The binder covered a patch on a bacterial polyketide cyclase/dehydrase where strands, loops and a helix meet. Acidic side chains line much of this surface, with hydrophobic residues lying between them. The binder was a 118-residue nanobody.

Target sequence: MTTSWSRSYCQEITASPEKVWAVLADVSTWKEWNAGVEAIEIEGAFASGVWFSMVLPDNEVFRSQLIDVSVPLHFVDATWIGETVVRVTHSIEPLPMDRCRVTFTANAEGPEAQDIGDGASADFPEVLVSLAMYVEKR

Starting nanobody: EVQLVESGGGLVQPGGSLRLSCAASDYISKFYAMGWYRQAPGKGREFVAAINRYGSTNYADSVKGRFTISRDNSKNTVYLQMNSLRAEDTAVYYCAARRFGATFNKYWGQGTQVTVSS

Numbering runs sequentially along each chain, following no antibody scheme. All structures and binding outcomes here are predictions, with no measured affinities behind them.

At the start, the binder's CDR1, CDR2 and nearby framework met the target's Asp58–Asn59–Glu60 turn. CDR3 reached from that turn across the target's Leu56, Phe62 and Ile81 to the helix carrying Asp115 through Asp123. Each mutant was made from, and compared with, the best design up to that point, called the working design.

## Arg99 to Asp

The binder's Arg99, in CDR3, lay against the target's Asp118 and formed a salt bridge with it. Relative to the working design, changing it to Asp left the predicted interaction about as strong as before.

Asp99 only grazed the target's Gly119, against which the binder's Ala102 now rested. Since even charge reversal was tolerated, the salt bridge probably contributed little. Arg99 was retained.

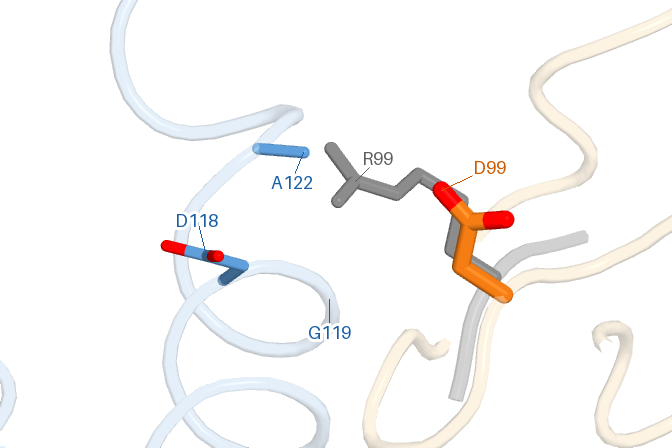
Arg99 to Asp near the target's Asp118, Gly119 and Ala122, with the old side chain in gray, the new one in orange and target residues in blue. Each close-up shows one of several predicted models, with close polar atoms joined by dashes; a bond that most other predictions lack is treated as absent in the text.

## Asn52 to Asp

Asn52, in the binder's CDR2, made only faint contact with the target's Glu60. Replacing it with Asp lowered the predicted affinity.

No reliable pose emerged for this mutant. Asp is nearly the same shape as Asn, so the likely trouble was a negative charge, with no hydrogen-bond donor, beside the target's carboxylate. The edit was dropped.

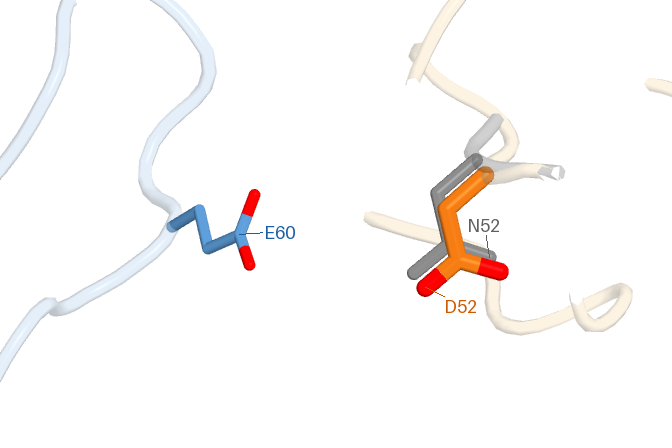
Asn52 to Asp beside the target's Glu60.

## Asn58 to Asp

The binder's Asn58, also in CDR2, hydrogen-bonded to the backbone of the target's Asp58 and leaned on the target's Asn59. The computed outcome for Asp here was a large loss against the working design.

The complex could not be modelled with confidence. Added negative charge at the acidic turn was again a plausible cause, and the binder kept Asn58.

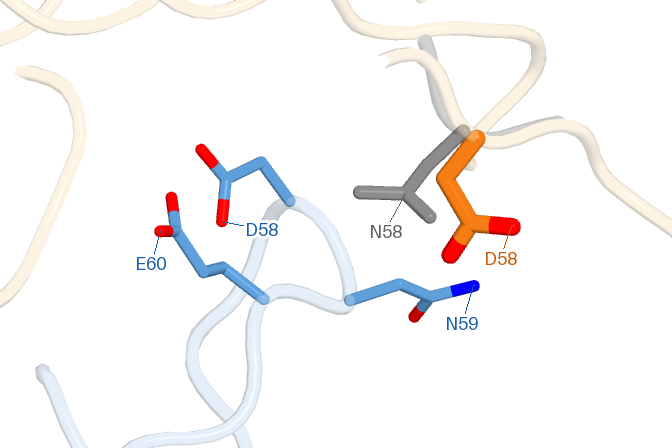
Asn58 to Asp beside the target's Asp58, Asn59 and Glu60.

## Gly101 to Tyr and Phe104 to Ala

Both edits fell in CDR3. Gly101 lightly brushed the target's Phe62, Ile81, Ile116, Gly119 and Ala120, while Phe104 rested on its Ala35, Gly36 and Asp123. Together, Tyr101 and Ala104 made the modelled interaction neither clearly stronger nor weaker.

Tyr101 settled on the target's Ala120, and Ala104 only skimmed Gly36 and Asp123. The binder's Phe100 lost the target's Ile116, and its Thr103 lost Leu56 and Phe62. New packing may have offset old, but the edits' effects could not be separated. Neither was kept.

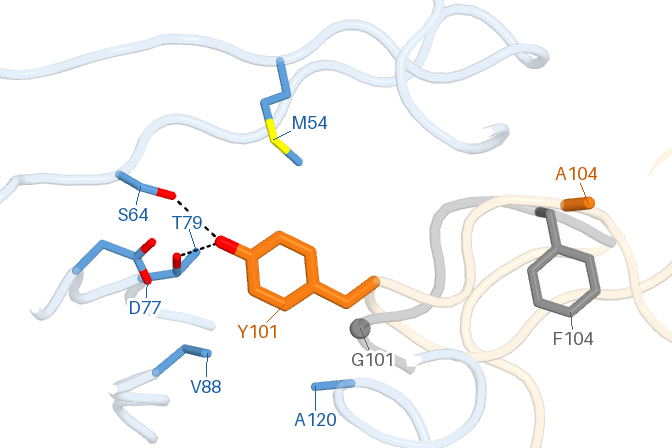
Gly101 to Tyr and Phe104 to Ala, with the old binder laid onto the new pose, among target residues including Met54, Thr79, Val88 and Ala120.

## Arg99 to Leu

This edit put a hydrophobic side chain in place of the binder's Arg99, the salt-bridge partner of the target's Asp118. Predicted affinity stayed about the same.

Leu99 scarcely reached the target's Gly119, and the binder's Arg98 picked up contact with the target's Leu56. With positive, negative and nonpolar residues all comparable, position 99 appeared permissive. The working design stayed as it was.

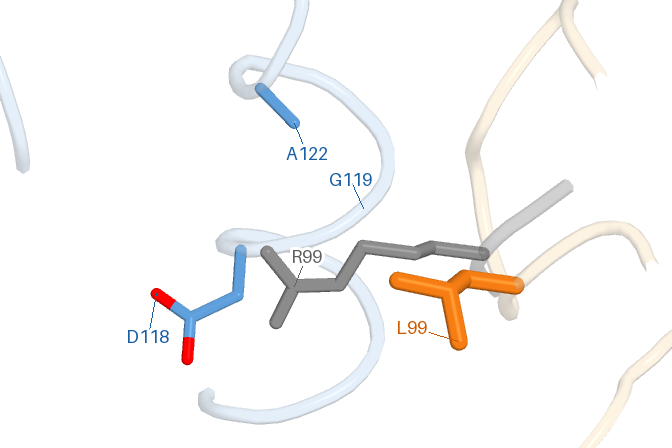
Arg99 to Leu near the target's Asp118, Gly119 and Ala122.

## Asn58 to Tyr and Arg98 to Met

The binder's Asn58 touched the target's Asp58 backbone and Asn59, while Arg98, in CDR3, formed salt bridges with the target's Asp58 and Glu60. For Tyr58 and Met98 together, the predicted result was a heavy loss.

The mutant had no dependable pose. Met retains much of arginine's length but none of its charge, which made the missing salt bridges a reasonable suspect, though this pair alone could not assign blame. Both edits were discarded.

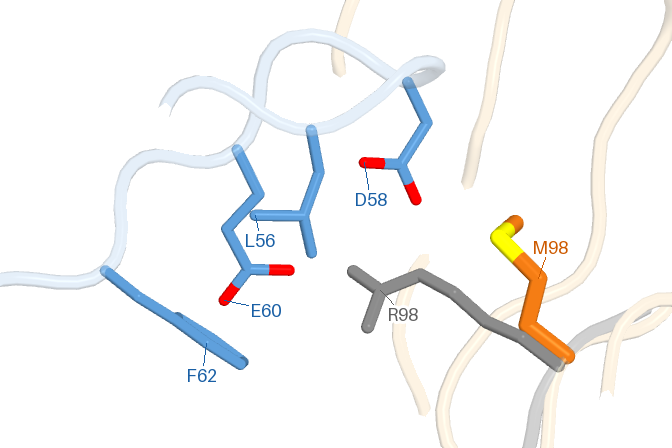
Arg98 to Met, with the mutant laid onto the earlier design's pose, near the target's Leu56, Asp58, Glu60 and Phe62.

## Thr103 to Ile

Thr103, in the binder's CDR3, nestled against the target's Gly36, Leu56 and Phe62. Compared with the working design, Ile here weakened the predicted interaction.

Ile103 held on to Gly36 alone. A more hydrophobic residue might seem suited to Leu56 and Phe62, but the extra bulk apparently could not sit where threonine did. Thr103 stayed.

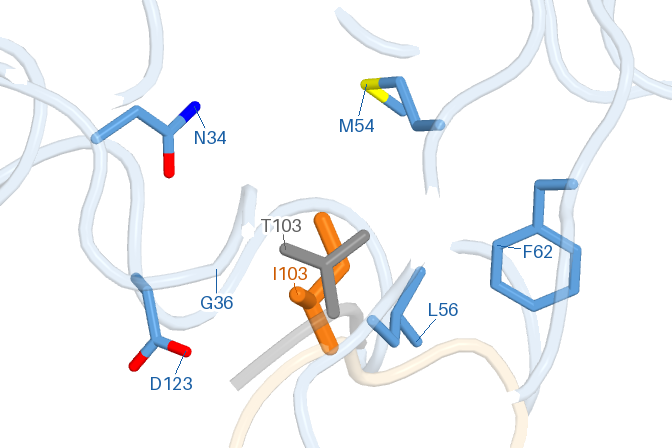
Thr103 to Ile among target residues including Gly36, Leu56 and Phe62.

## Phe100 to Tyr

The ring of the binder's Phe100, in CDR3, lay on the target's Ile81 and Ile116. Changing it to Tyr raised the predicted affinity.

Tyr100 covered the same isoleucines, so the contacts did not explain the gain. Its hydroxyl may have suited the polar rim of this hydrophobic patch, near the target's Glu112. Tyr100 entered the working design.

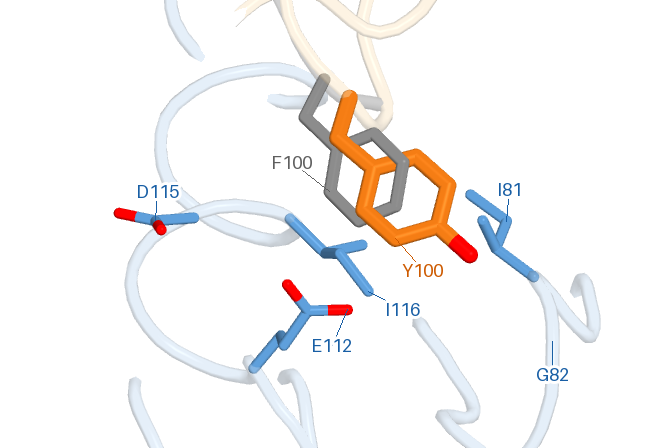
Phe100 to Tyr near the target's Ile81, Glu112, Asp115 and Ile116.

## Tyr32 to Gln

Tyr32, in the binder's CDR1, pressed against the target's Glu60 and hydrogen-bonded to it. With the working design as the comparison, the computed outcome for Gln was a gain.

Gln32 made only glancing contact with the target's Glu60 and Ile81. The binder also lost a salt bridge from Arg53 to the target's Glu112 and the hydrogen bond from Asn58 to the target's Asp58 backbone. These changes offered no evident reason for the improvement. Gln32 was carried forward.

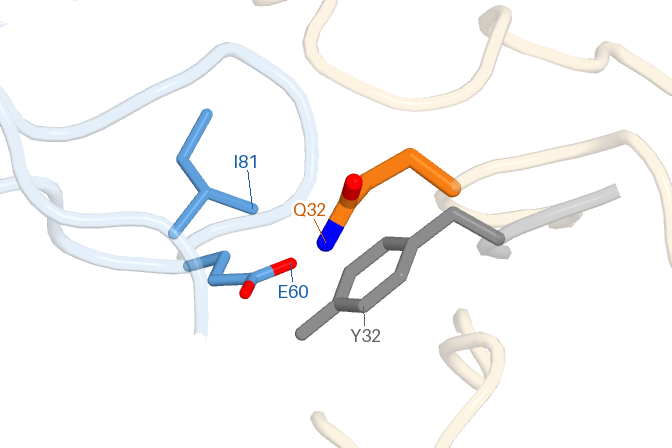
Tyr32 to Gln near the target's Glu60 and Ile81.

## Arg98 to Asn

The binder's Arg98, paired with the target's Asp58 and Glu60, was here changed by itself. Asn in its place made the predicted interaction far weaker.

No trustworthy pose remained. Short and neutral, Asn could replace neither the reach nor the charge of arginine, which suggested that Arg98 anchored CDR3 to the acidic turn. It was retained.

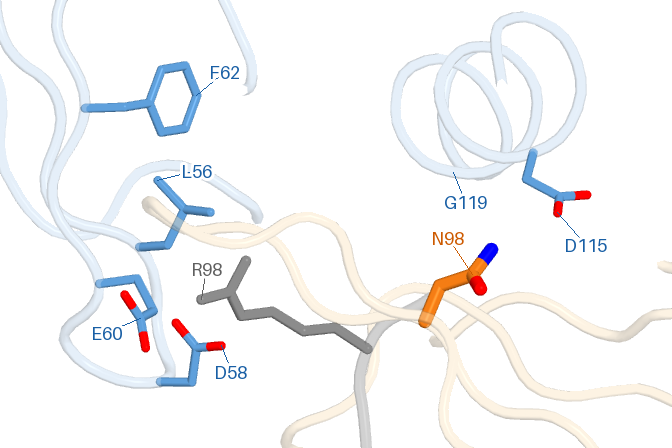
Arg98 to Asn near target residues including Leu56, Asp58, Glu60 and Phe62.

## Phe104 to Pro and Asn105 to Tyr

In the working design, CDR3's Phe104 rested on the target's Asp123, and Asn105 had no consistent partner. Substituting Pro and Tyr, respectively, cut the predicted affinity sharply.

Pro104 met the target's Ala35, and Tyr105 lay on and hydrogen-bonded to its Asp58. The binder's Gln32, Arg53 and Arg99 gained polar links to the target's Glu60, Glu112 and Asp115 backbone, respectively. However, packing disappeared between binder Phe47 and target Asn59, Tyr100 and Glu112, and Ala102 and Gly119. Proline may have strained the loop, but either edit could have been responsible, and neither was kept.

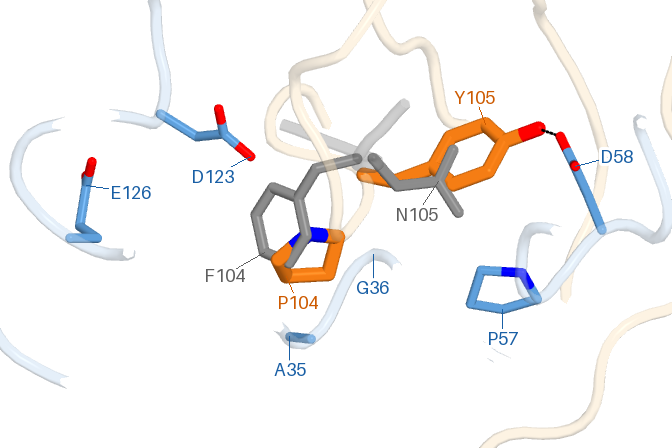
Phe104 to Pro and Asn105 to Tyr near target residues including Ala35, Gly36, Asp58 and Asp123.

## Tyr100 to Met

By this stage the binder's Tyr100 lay on the target's Ile81, Glu112 and Ile116 and hydrogen-bonded to Glu112. The modelled outcome for Met was a loss.

Met100 kept the target's Ile81 but otherwise turned to Phe62, Gly119 and Ala120. That packing apparently did not make up for leaving Ile116 and Glu112, and Tyr100 remained.

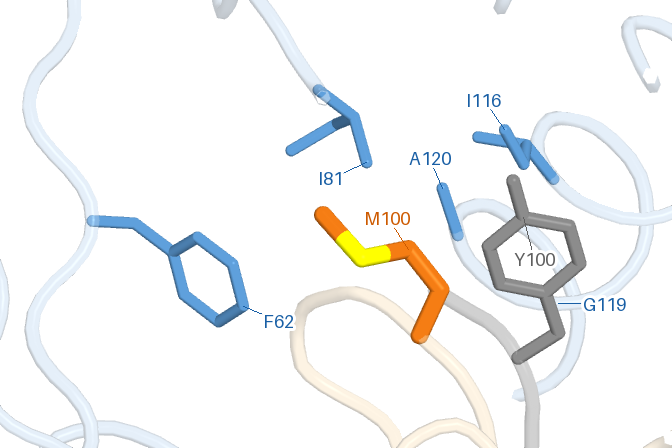
Tyr100 to Met, with the old binder laid onto the new pose, near the target's Phe62, Ile81, Ile116, Gly119 and Ala120.

## Tyr100 to Glu

The same tyrosine, spanning the target's Ile81, Ile116 and Glu112, was changed to Glu. Relative to the working design, the predicted interaction became much weaker.

Glu100 found no stable contact, and the binder shifted. Its Phe47 left the target's Asp58 and Asn59, and its Arg99 no longer lay on Asp118. Instead, the binder's Ala33, Tyr37 and Arg45 met the target's Asp58, Ala35 and Glu126, respectively. A carboxylate probably suited neither the isoleucines nor the neighboring Glu112. The edit was dropped.

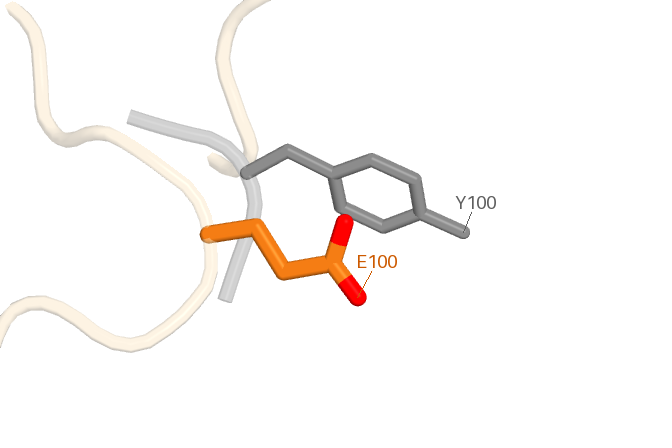
Tyr100 to Glu, with the old binder laid onto the new pose and no target residue close enough to be drawn.

## Arg53 to Asn and Arg98 to Val

The binder's Arg53, in CDR2, now only brushed the target's Glu112, while Arg98 still bridged Asp58 and Glu60. Asn53 and Val98 together greatly lowered the predicted affinity.

The mutant could not be placed confidently on the target. Losing Arg98 could have been enough, judging by the earlier single edit, so little could be concluded about position 53. Both arginines stayed.

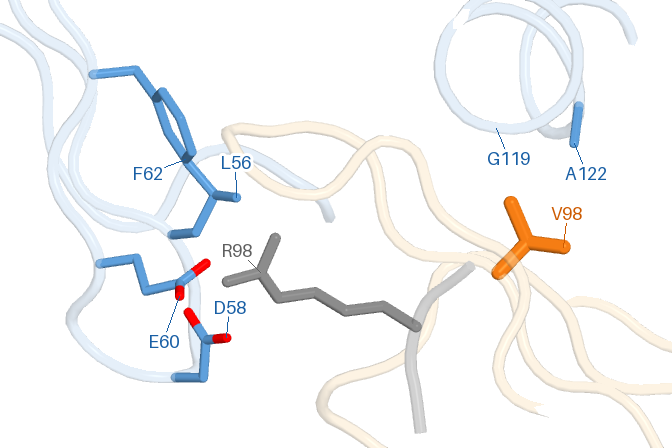
Arg98 to Val near target residues including Leu56, Asp58, Glu60 and Phe62.

## Asn58 to Tyr and Phe104 to Thr

The binder's Asn58 leaned on the target's Asn59, and its Phe104 on the target's Asp123. Against the working design, the predicted outcome for Tyr58 with Thr104 was a gain.

Tyr58 extended over the target's Asn59 and Glu60, and Thr104 rested on Ala35. The binder's Asn52 now lay against the target's Glu60, and its Tyr59 made a backbone hydrogen bond to the target's Asn59. A closer fit of CDR2 around the turn may have helped, though neither edit could be credited alone. The result also pointed to Met98 as the likelier liability in the earlier mutant containing Tyr58. Both Tyr58 and Thr104 were carried forward.

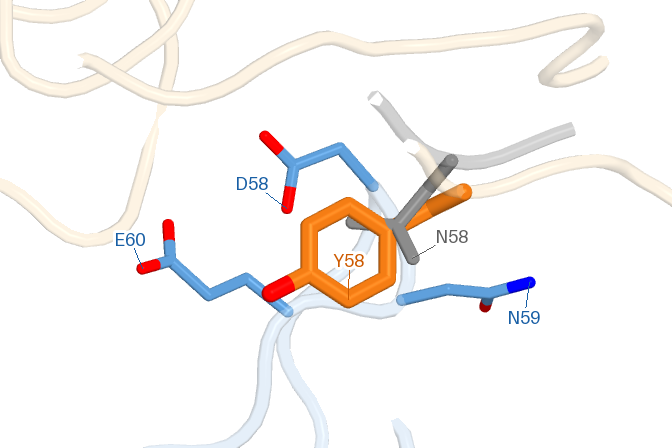
Asn58 to Tyr beside the target's Asp58, Asn59 and Glu60.

## Tyr100 to Lys

The binder's Tyr100 still lay across the target's Ile81, Glu112 and Ile116. Lys in its place left the modelled interaction roughly as strong.

Lys100 gave up Ile81 but ran along Ile116 and Glu112, forming a salt bridge with the latter, as did the binder's Arg53. Contact between binder Gln32 and target Phe62 was lost, along with the backbone bond from the binder's Tyr59. Charge pairing seemed to compensate for these losses without exceeding them, and Tyr100 was retained.

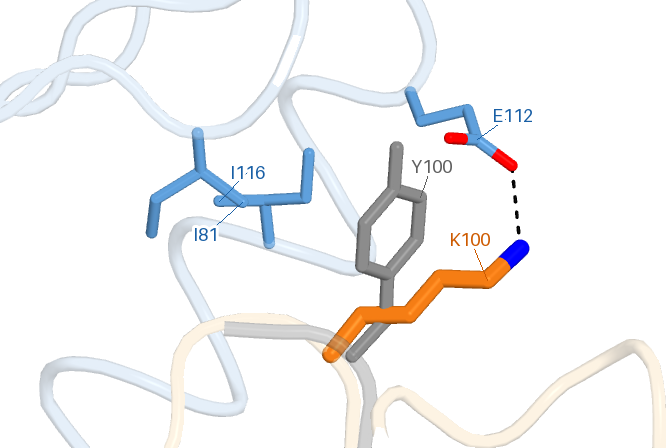
Tyr100 to Lys near the target's Ile81, Glu112 and Ile116.

## Gly101 to Met

The binder's Gly101 sat just within reach of the target's Phe62, Ile81, Ile116, Gly119 and Ala120. Giving it a Met side chain lowered the predicted affinity substantially.

Met101 lodged against Phe62, Ile81 and Ala120, and the binder's Thr104 gained a backbone hydrogen bond to the target's Asp123. Yet the binder's Tyr100, Ala102 and Thr103 lost their packing on the target's Glu112, Gly119 and Leu56, respectively. Filling the space probably displaced the neighboring loop residues. Tyr101 had disturbed its neighbors too, but without a net loss, in an earlier design and alongside Ala104. Gly101 stayed.

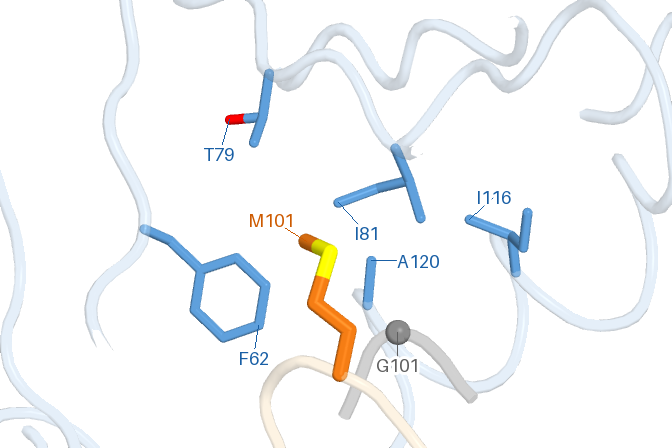
Gly101 to Met among the target's Phe62, Thr79, Ile81, Ile116 and Ala120.

## Asn52 to Leu

The binder's Asn52 now sat against the target's Glu60 and hydrogen-bonded to it. The computed outcome for Leu was a large loss.

No convincing pose was found. Leu, like Asp before it, has no side-chain donor to offer Glu60, which may explain why both fared poorly. The edit was discarded.

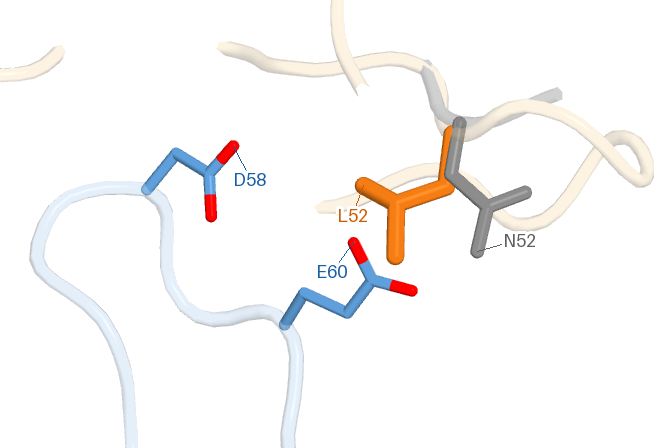
Asn52 to Leu, with the mutant laid onto the earlier design's pose, near the target's Asp58 and Glu60.

## The resulting design and what the target favors

The best design overall carried Tyr32 to Gln, Asn58 to Tyr, Phe100 to Tyr and Phe104 to Thr. It was predicted to bind far better than the starting nanobody, and its interface was modelled with confidence.

Final nanobody: EVQLVESGGGLVQPGGSLRLSCAASDYISKFQAMGWYRQAPGKGREFVAAINRYGSTYYADSVKGRFTISRDNSKNTVYLQMNSLRAEDTAVYYCAARRYGATTNKYWGQGTQVTVSS

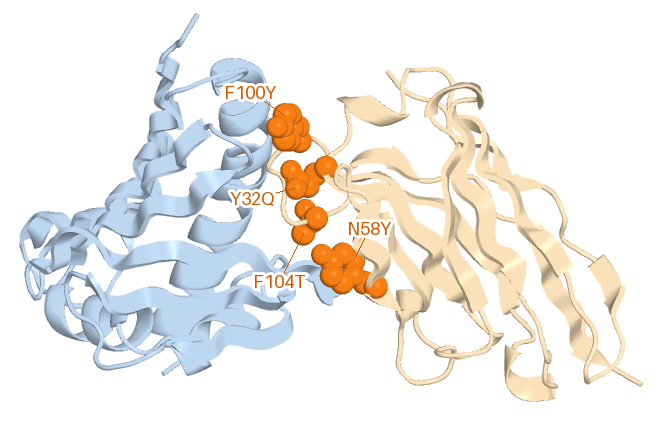
The whole final complex, with the target in pale blue, the binder in pale orange and side chains that differ from the start as orange spheres.

The predictions favor a binder that grips the target's Asp58–Asn59–Glu60 turn. On the binder, that means a long, positive Arg98 pairing with both acids and a neutral hydrogen-bond donor, Asn52, facing Glu60. Phe47, Ala50, Tyr58 and the Tyr59 backbone complete the contact around the turn.

Across the hydrophobic stretch, they favor a side chain at binder position 100 that covers the target's Ile116 and presents a polar or positive tip toward Glu112, as Tyr and Lys did. Compact residues suit the rest of that loop: Gly101, Ala102 against the target's Gly119, and Thr103 against its Gly36, Leu56 and Phe62. Gln was preferred to Tyr at binder position 32, for unclear reasons, and Thr104 was supported only in company with Tyr58. Position 99 appears free to vary despite its salt bridge.

The predictions argue against removing Arg98, placing acids at binder positions 52, 58 or 100, putting Leu at 52, or pairing Pro104 with Tyr105. They also disfavor Met100, Met101 and Ile103, hydrophobic replacements that each cost CDR3 some of the packing it already had.